# A nanobody against 6-carboxy-5,6,7,8-tetrahydropterin synthase

The starting design is a 122-residue nanobody that rests all three CDRs against a largely helical patch of bacterial 6-carboxy-5,6,7,8-tetrahydropterin synthase. Every structure and binding effect described here is computed, and none has been measured.

Target sequence: MYKLSALQNFSSAHYLNDYNGDCARLHGHNWKVLVEVSAAKLDASGMAVDFKDLNEIAWKVIGKFDHQVINEIEPFKTINPTAENLARYFYEEIKNYLPDNVKMGKIGLWETEKYLVEYCEL

Starting nanobody: QVQLQESGGGLVQAGGSLRLSCAVSGSDITDFYMDWYRQAPGKQRELVASLIGSSATKYADSVKGRFTITRDNAKNTVYLQMNSLKPEDTAVYYCHAEHIYYNRYSDEYEYWGQGTQVTVSS

The predicted pose of the binder on its target:
Amino acid sequence: MYKLSALQNFSSAHYLNDYNGDCARLHGHNWKVLVEVSAAKLDASGMAVDFKDLNEIAWKVIGKFDHQVINEIEPFKTINPTAENLARYFYEEIKNYLPDNVKMGKIGLWETEKYLVEYCEL
Amino acid sequence: QVQLQESGGGLVQAGGSLRLSCAVSGSDITDFYMDWYRQAPGKQRELVASLIGSSATKYADSVKGRFTITRDNAKNTVYLQMNSLKPEDTAVYYCHAEHIYYNRYSDEYEYWGQGTQVTVSS
Repeated sequence: MYKLSALQNFSSAHYLNDYNGDCARLHGHNWKVLVEVSAAKLDASGMAVDFKDLNEIAWKVIGKFDHQVINEIEPFKTINPTAENLARYFYEEIKNYLPDNVKMGKIGLWETEKYLVEYCEL
Repeated sequence: QVQLQESGGGLVQAGGSLRLSCAVSGSDITDFYMDWYRQAPGKQRELVASLIGSSATKYADSVKGRFTITRDNAKNTVYLQMNSLKPEDTAVYYCHAEHIYYNRYSDEYEYWGQGTQVTVSS
């Protein structure tokens, strides 16, 4: 079993509904995303997946939020754009683009440099 | 300046095959997510196939197993191989390109071809 990871960064703003703190106001972050996938087998070139391809797949999902207000993009017009909800969204959407021989592993999401939310399926 | 030109459409009997081509000019095809869409009369345009990088593909359920998207970087061209064609596949087929790295910052982040007619007779 091989595990492969790519890091993505994006910058966006959000606000959180139903809070009476500073997070209820529009504010921005430089987000970092870890995209981890796995493969059981290598191709003839000895690769599980080309990292350029992995980066492009990840950006297809993550990139639509870059330089945006997250609350203005589905599904976050109706789902509160917490780090947990973003991480799950990235996981589920990236999974849909993976080649058949590559399985989704996990998403790691840093809203700030100090704190990490991870999402994976059991 | 970026232009997409489809070709390869036509009339074919059910069970037959066609290969559509989309030649990209004005930029390198590897700068884009490449897709095929189709629009039947009176219907909304729908995604048929997506290609990310060299091997990541996604297909509409109605075409999975029958259609294959590929690209040739040297010819700057994306293809849609359509096998086991059905009358329901009758539509105008559109090539679509979306910039991988600029799609959120520019009005010029996506491009459409003019379309090619595919007609499948029973």

Numbering runs sequentially along each chain, without an antibody scheme. In CDR1, Y33 lies against target E56 and K60 and hydrogen bonds to their backbone. In CDR2, I52 sits among target E56, I57, K60 and Y97, while S54 hydrogen bonds to target D53. From CDR3, E98 forms a salt bridge with target K60, and I100 leans on target E56 while its backbone bonds to target W59.

## CDR1 and CDR3 along the target helix

Owing to Y33W + I100D + Y101L, the complex is predicted to weaken. The variant has no reliable pose, so we can only reason from what it replaces. Tryptophan needs more room than Y33, and aspartate puts a negative charge where I100 meets target E56. Either could be costly, whereas Y101 has no steady contact to lose at this stage.

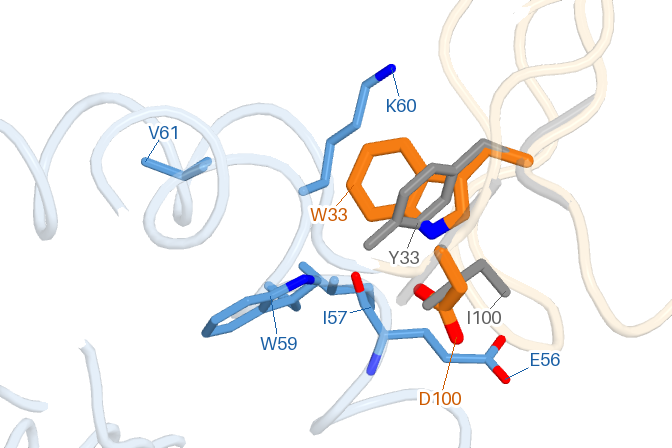
Y33W and I100D overlaid on the earlier pose near target E56, W59 and K60, with old side chains gray, new ones orange and target residues blue. Only one of the repeated predictions is pictured each time, with dashes for its possible hydrogen bonds; the text follows the consensus of the predictions, so the two can differ.

It seems that Y33F + Y109D, placed in the starting design, favors predicted binding, and this variant becomes the working design. The pose shifts. Lacking the hydroxyl, F33 gives up the bonds to the target backbone and nestles against target I57, K60 and Y97. D109 forms a salt bridge with target K60, where the tyrosine had no steady partner.

CDR2 moves too: I52 leaves target E56, K60 and Y97 for P99, T57 pairs backbone to backbone with target D100, and K58 bonds to the backbone of target N96. Both the nonpolar ring and the new charge pair plausibly help, but their contributions cannot be separated.

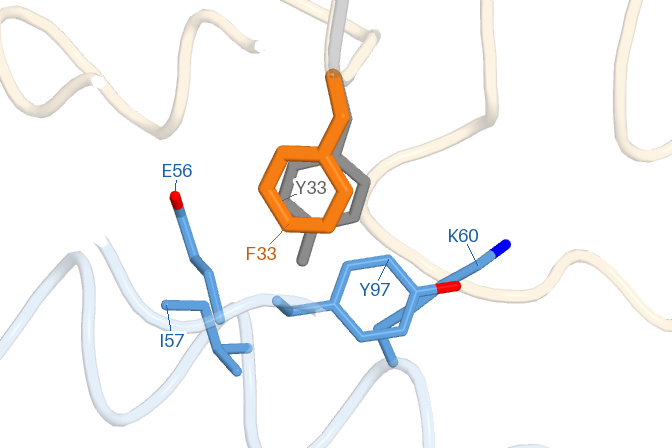
Y33F among target E56, I57, K60 and Y97, with the old binder laid onto the new pose.

For S54N + I100V, predicted affinity is essentially unaltered, and neither mutation is kept. Where S54 only grazes target D53, N54 bonds to it through the backbone. The shorter valine merely brushes target E56 and K60, and binder R104 loses its bond to the backbone of target D66. Small gains and losses may cancel.

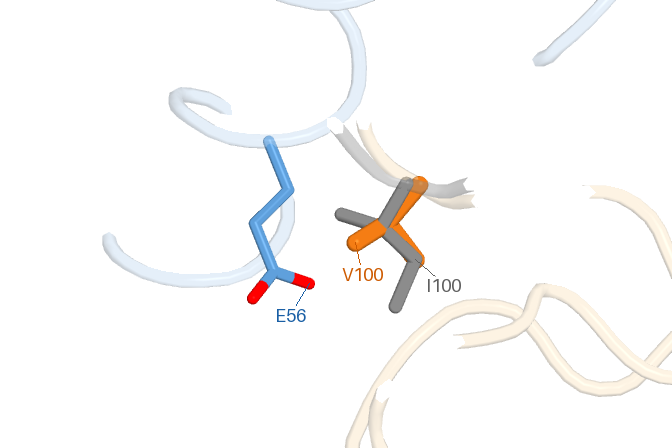
I100V beside target E56.

With I52T + I100E + Y101L, the modelled complex weakens sharply, and no dependable pose emerges. Threonine offers less nonpolar surface than I52 presents to target I57 and P99, and glutamate would bring like charge up to target E56. In the shifted pose, Y101 also hydrogen bonds to target E56 and lies against W59, an arrangement leucine cannot fully reproduce.

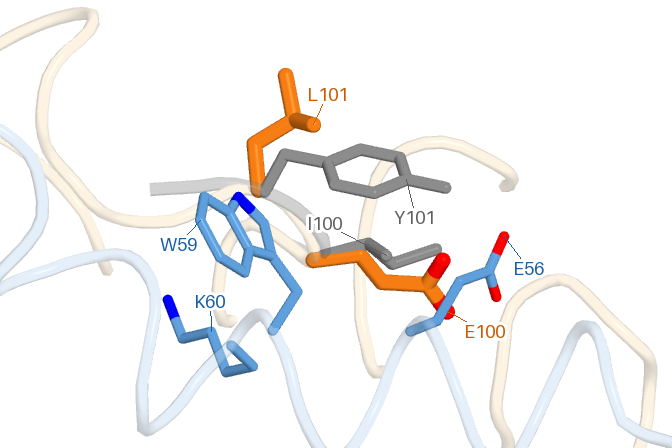
Y101L and I100E overlaid on the earlier pose near target E56, W59 and K60.

Placing F33N + K58E + Y101W in the working design appears strongly unfavorable to predicted binding. The binder's position becomes uncertain, but the old contacts suggest reasons. Asparagine removes the ring that covers target I57 and Y97, K58E sets an acid beside target D100, and tryptophan lacks the hydroxyl that Y101 can offer target E56.

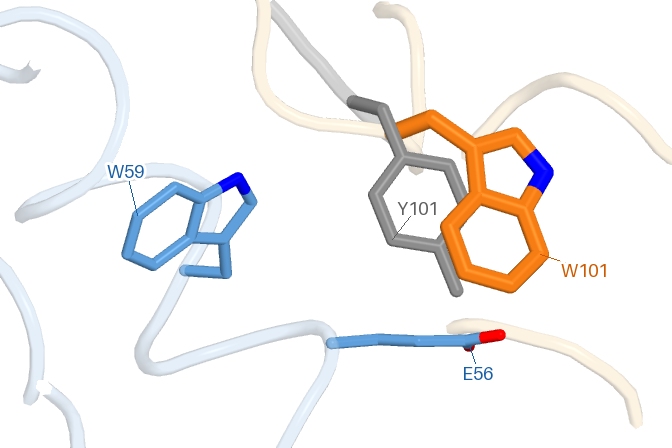
Y101W overlaid on the earlier pose beside target E56 and W59.

## Around target K60 and Y97

Expected affinity for T57I + E98R is severely compromised, with no trustworthy pose. T57 holds target D100 through its backbone, which isoleucine could in principle still do. E98 both pairs with target K60 and hydrogen bonds to target Y97, so reversing its charge next to that lysine is the likelier cause.

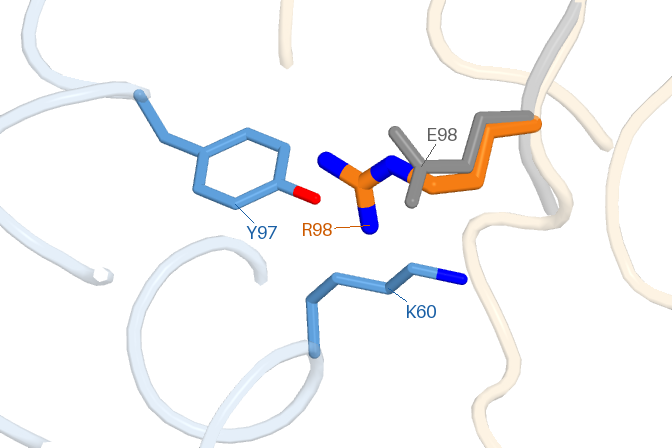
E98R overlaid on the earlier pose near target K60 and Y97.

Owing to E98W + H99Q + R104L, the computed complex is much weaker and cannot be placed with confidence. The mutations remove the charges behind salt bridges from E98 to target K60 and from R104 to target D66. H99 bonds to target K60 through its backbone, so its replacement may matter less.

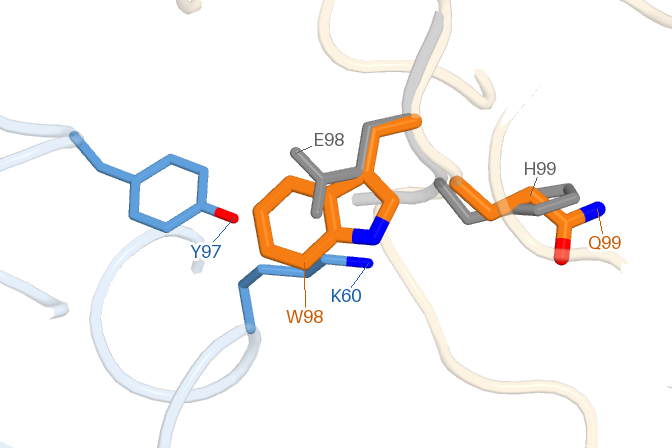
E98W and H99Q overlaid on the earlier pose beside target K60 and Y97.

The pair N103D + D109Y seems highly unfavorable to modelled binding, and the pose is again unresolved. N103 has no steady partner, whereas restoring tyrosine at 109 removes a salt bridge to target K60. That suggests D109 contributes to the gain seen when it arrives with F33, although N103D is not excluded by this variant.

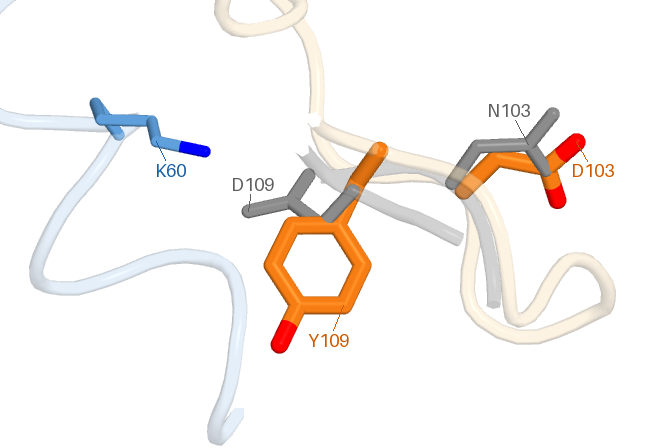
D109Y and N103D with target K60.

For F33L + Y101R, predicted affinity is reduced, and there is no firm pose to inspect. Leucine stays nonpolar but lacks the flat face that F33 lays against target I57, K60 and Y97. Arginine might in principle pair with target E56, yet it gives up the tyrosine ring beside target W59. The working design still carries only Y33F + Y109D.

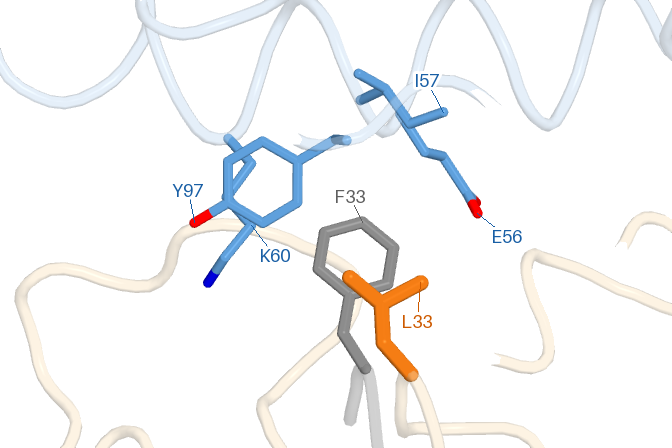
F33L among target E56, I57, K60 and Y97.

## CDR2 and the neighboring aromatic contacts

Owing to I52H + Y105G + E108D, the complex is predicted to strengthen greatly, and all three mutations enter the working design. Where I52 touches target I57 and P99, H52 lies against target I57 and Y97 and hydrogen bonds to the Y97 backbone. Nearby, S54 and S55 gain hydrogen bonds to target D53.

Histidine combines a flat packing surface with polar nitrogens, which seems well suited to a nonpolar patch edged by exposed backbone. Binder positions 105 and 108 make no steady contact before or after, so H52 is the natural explanation, though the other two could act through the shape of CDR3.

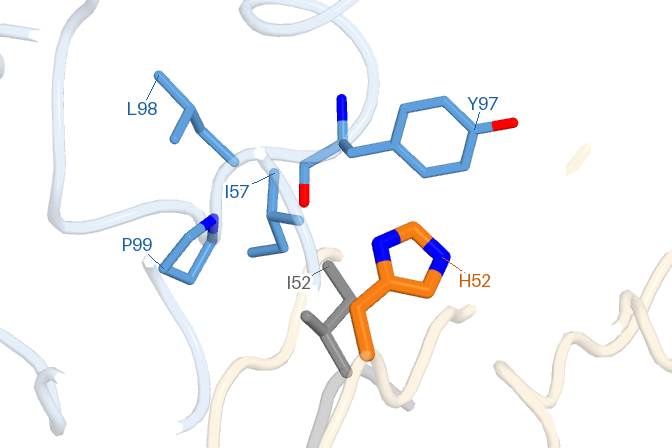
I52H beside target I57, Y97, L98 and P99.

It seems that S54D + E98S + Y101W, in this new working design, is very unfavorable to predicted binding. No convincing pose remains, and each mutation has a plausible cost. Aspartate would face target D53 where S54 hydrogen bonds to it, serine cannot replace the salt bridge from E98 to target K60, and tryptophan may fit less well than Y101 against target W59.

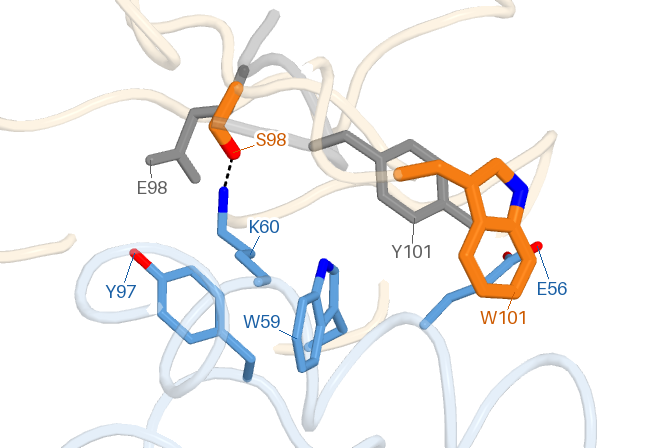
E98S and Y101W with target E56, W59, K60 and Y97.

Computed affinity for F33M + Y102H + R104L is badly compromised, although this variant has a defined pose. M33 keeps contact with target I57, K60 and Y97 but not E56. H102 retains the tyrosine's contact with target K64 and adds a hydrogen bond to target K60, and L104 settles against target Q68, which R104 by now only skims.

The likelier trouble is in CDR2. H52 turns toward target D53 and E56, losing both its packing and its hydrogen bond with target Y97, and S54 loses its backbone bond to target D53. The new contacts apparently do not compensate.

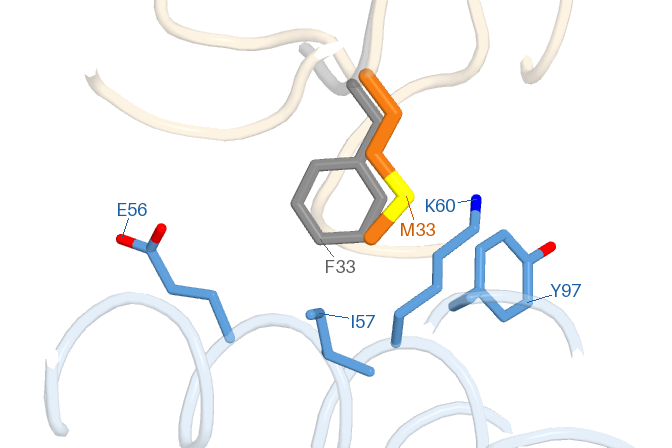
F33M among target E56, I57, K60 and Y97.

## The CDR3 backbone and the CDR2 turn

With H99R + N103D, the modelled complex holds about as before, and the pair is not carried forward. R99 makes the same backbone bond to target K60 as histidine, position 103 remains without a steady partner, and Y101 regains a hydrogen bond to target E56. Tolerance of N103D here points further toward D109Y as the cause of the earlier loss.

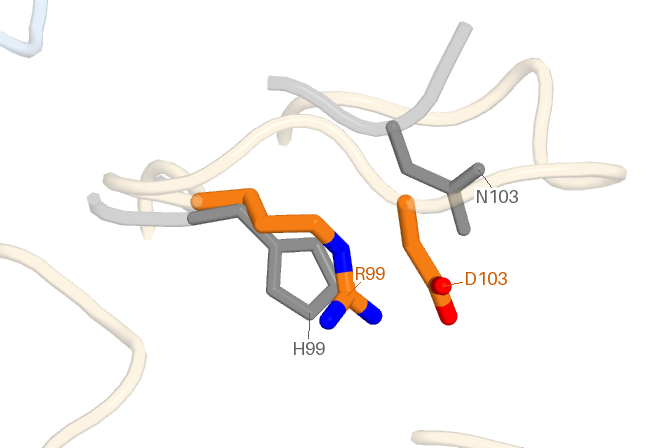
H99R and N103D, with no target residue close enough to be drawn.

Introducing H52R + G53K + Y59E looks strongly unfavorable to predicted binding and leaves the pose undetermined. Arginine replaces the compact ring fitted against target I57 and Y97, and lysine adds bulk where G53 just reaches target D53 and E56. Y59 bonds through its backbone to target D100, so glutamate there could introduce repulsion. Adding positive charge near the target's acids is not enough to offset these changes.

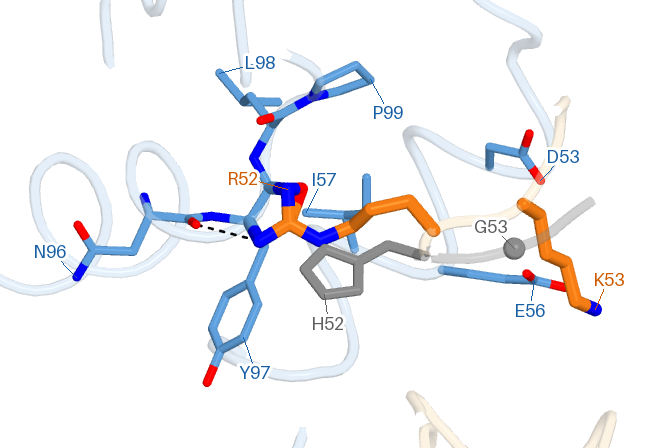
H52R and G53K near target D53, E56, I57, Y97 and P99.

For G53S + R104E, expected affinity is lower. S53 packs against and hydrogen bonds to target D53 and E56, which glycine hardly reaches. However, E104 loses the arginine's glancing contact with target Q68, and the salt bridge from E98 to target K60 disappears. That bridge may be worth more than the new bonds, though which mutation disturbs it is unclear.

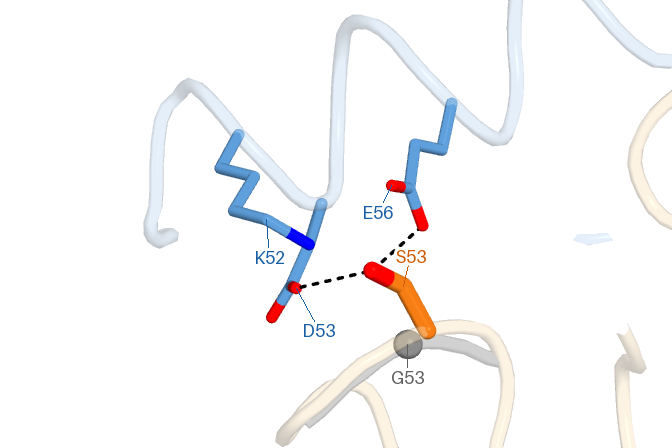
G53S beside target K52, D53 and E56.

Owing to S54N + A56I + H99R, the predicted complex weakens greatly and has no settled pose. H99R is tolerated in an earlier variant, as is S54N, albeit when S54 was only loosely engaged with target D53. Suspicion therefore falls mainly on A56I, since alanine fits against target D53 and P99, where a branched side chain may lack room.

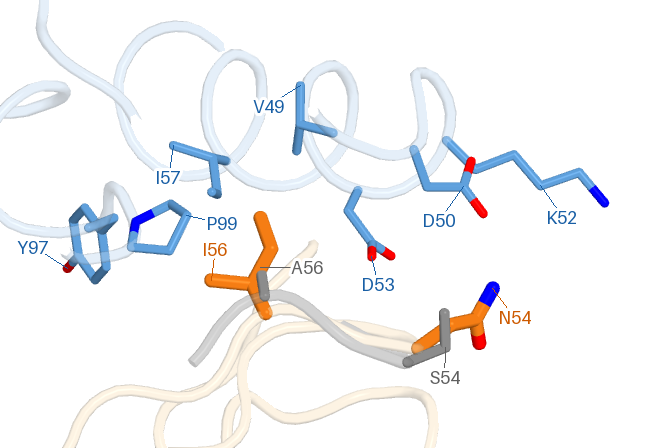
A56I and S54N near target D50, D53, I57 and P99.

It seems that F33V + I100F, placed in the working design, is very unfavorable to computed binding. With no reliable pose, the explanation rests on shape. Valine is probably too short to span target E56, I57, K60 and Y97 as F33 does, and a ring at binder position 100 may crowd target E56.

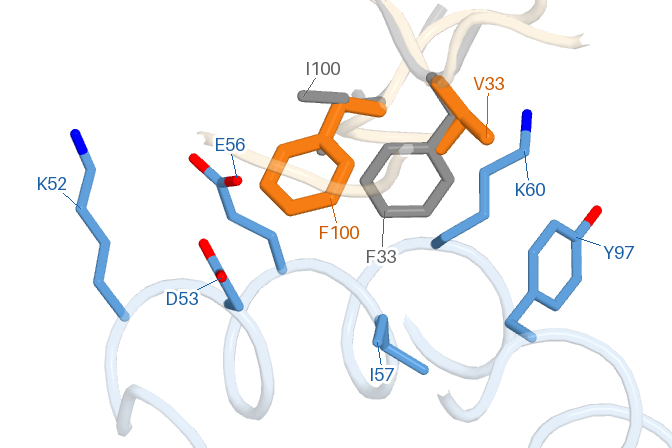
I100F and F33V overlaid on the earlier pose near target E56, I57, K60 and Y97.

## The interface as a whole

The best design overall carries Y33F + I52H + Y105G + E108D + Y109D. It is predicted to bind far better than the start, and its interface is modelled with confidence.

Final nanobody: QVQLQESGGGLVQAGGSLRLSCAVSGSDITDFFMDWYRQAPGKQRELVASLHGSSATKYADSVKGRFTITRDNAKNTVYLQMNSLKPEDTAVYYCHAEHIYYNRGSDDDEYWGQGTQVTVSS

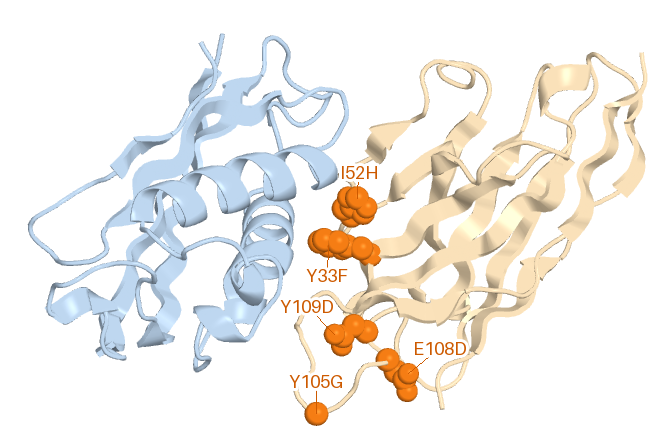
The whole final complex, with the target pale blue, the binder pale orange and side chains that differ from the start shown as orange spheres.

The predictions favor a binder centered on target I57, K60 and Y97. That means phenylalanine at binder position 33 to cover them, histidine at 52 to pack and bond to the target Y97 backbone, and glutamate at 98 to engage target K60 and Y97. Aspartate at 109 also looks worth keeping, although its salt bridge is not among the final design's steady contacts.

Around this center, they favor small CDR2 residues, with S54, S55 and A56 bonding to target D53. Target D100 is held by the backbone of binder T57 and Y59 and by a salt bridge from the binder's framework K64, while K58 reaches the backbone of target N96. In CDR3, nonpolar I100 and aromatic Y101 and Y102 cover target E56, W59 and K64 respectively, and binder positions 99 and 103 appear more forgiving.

Because the mutations come in groups, each warning is an inference. The predictions argue against acids facing target D53, E56 or D100, against extra bulk at binder positions 53 and 56, and against replacing F33, E98 or Y101. They also disfavor new peripheral contacts that come at the expense of the hold on target K60 and Y97.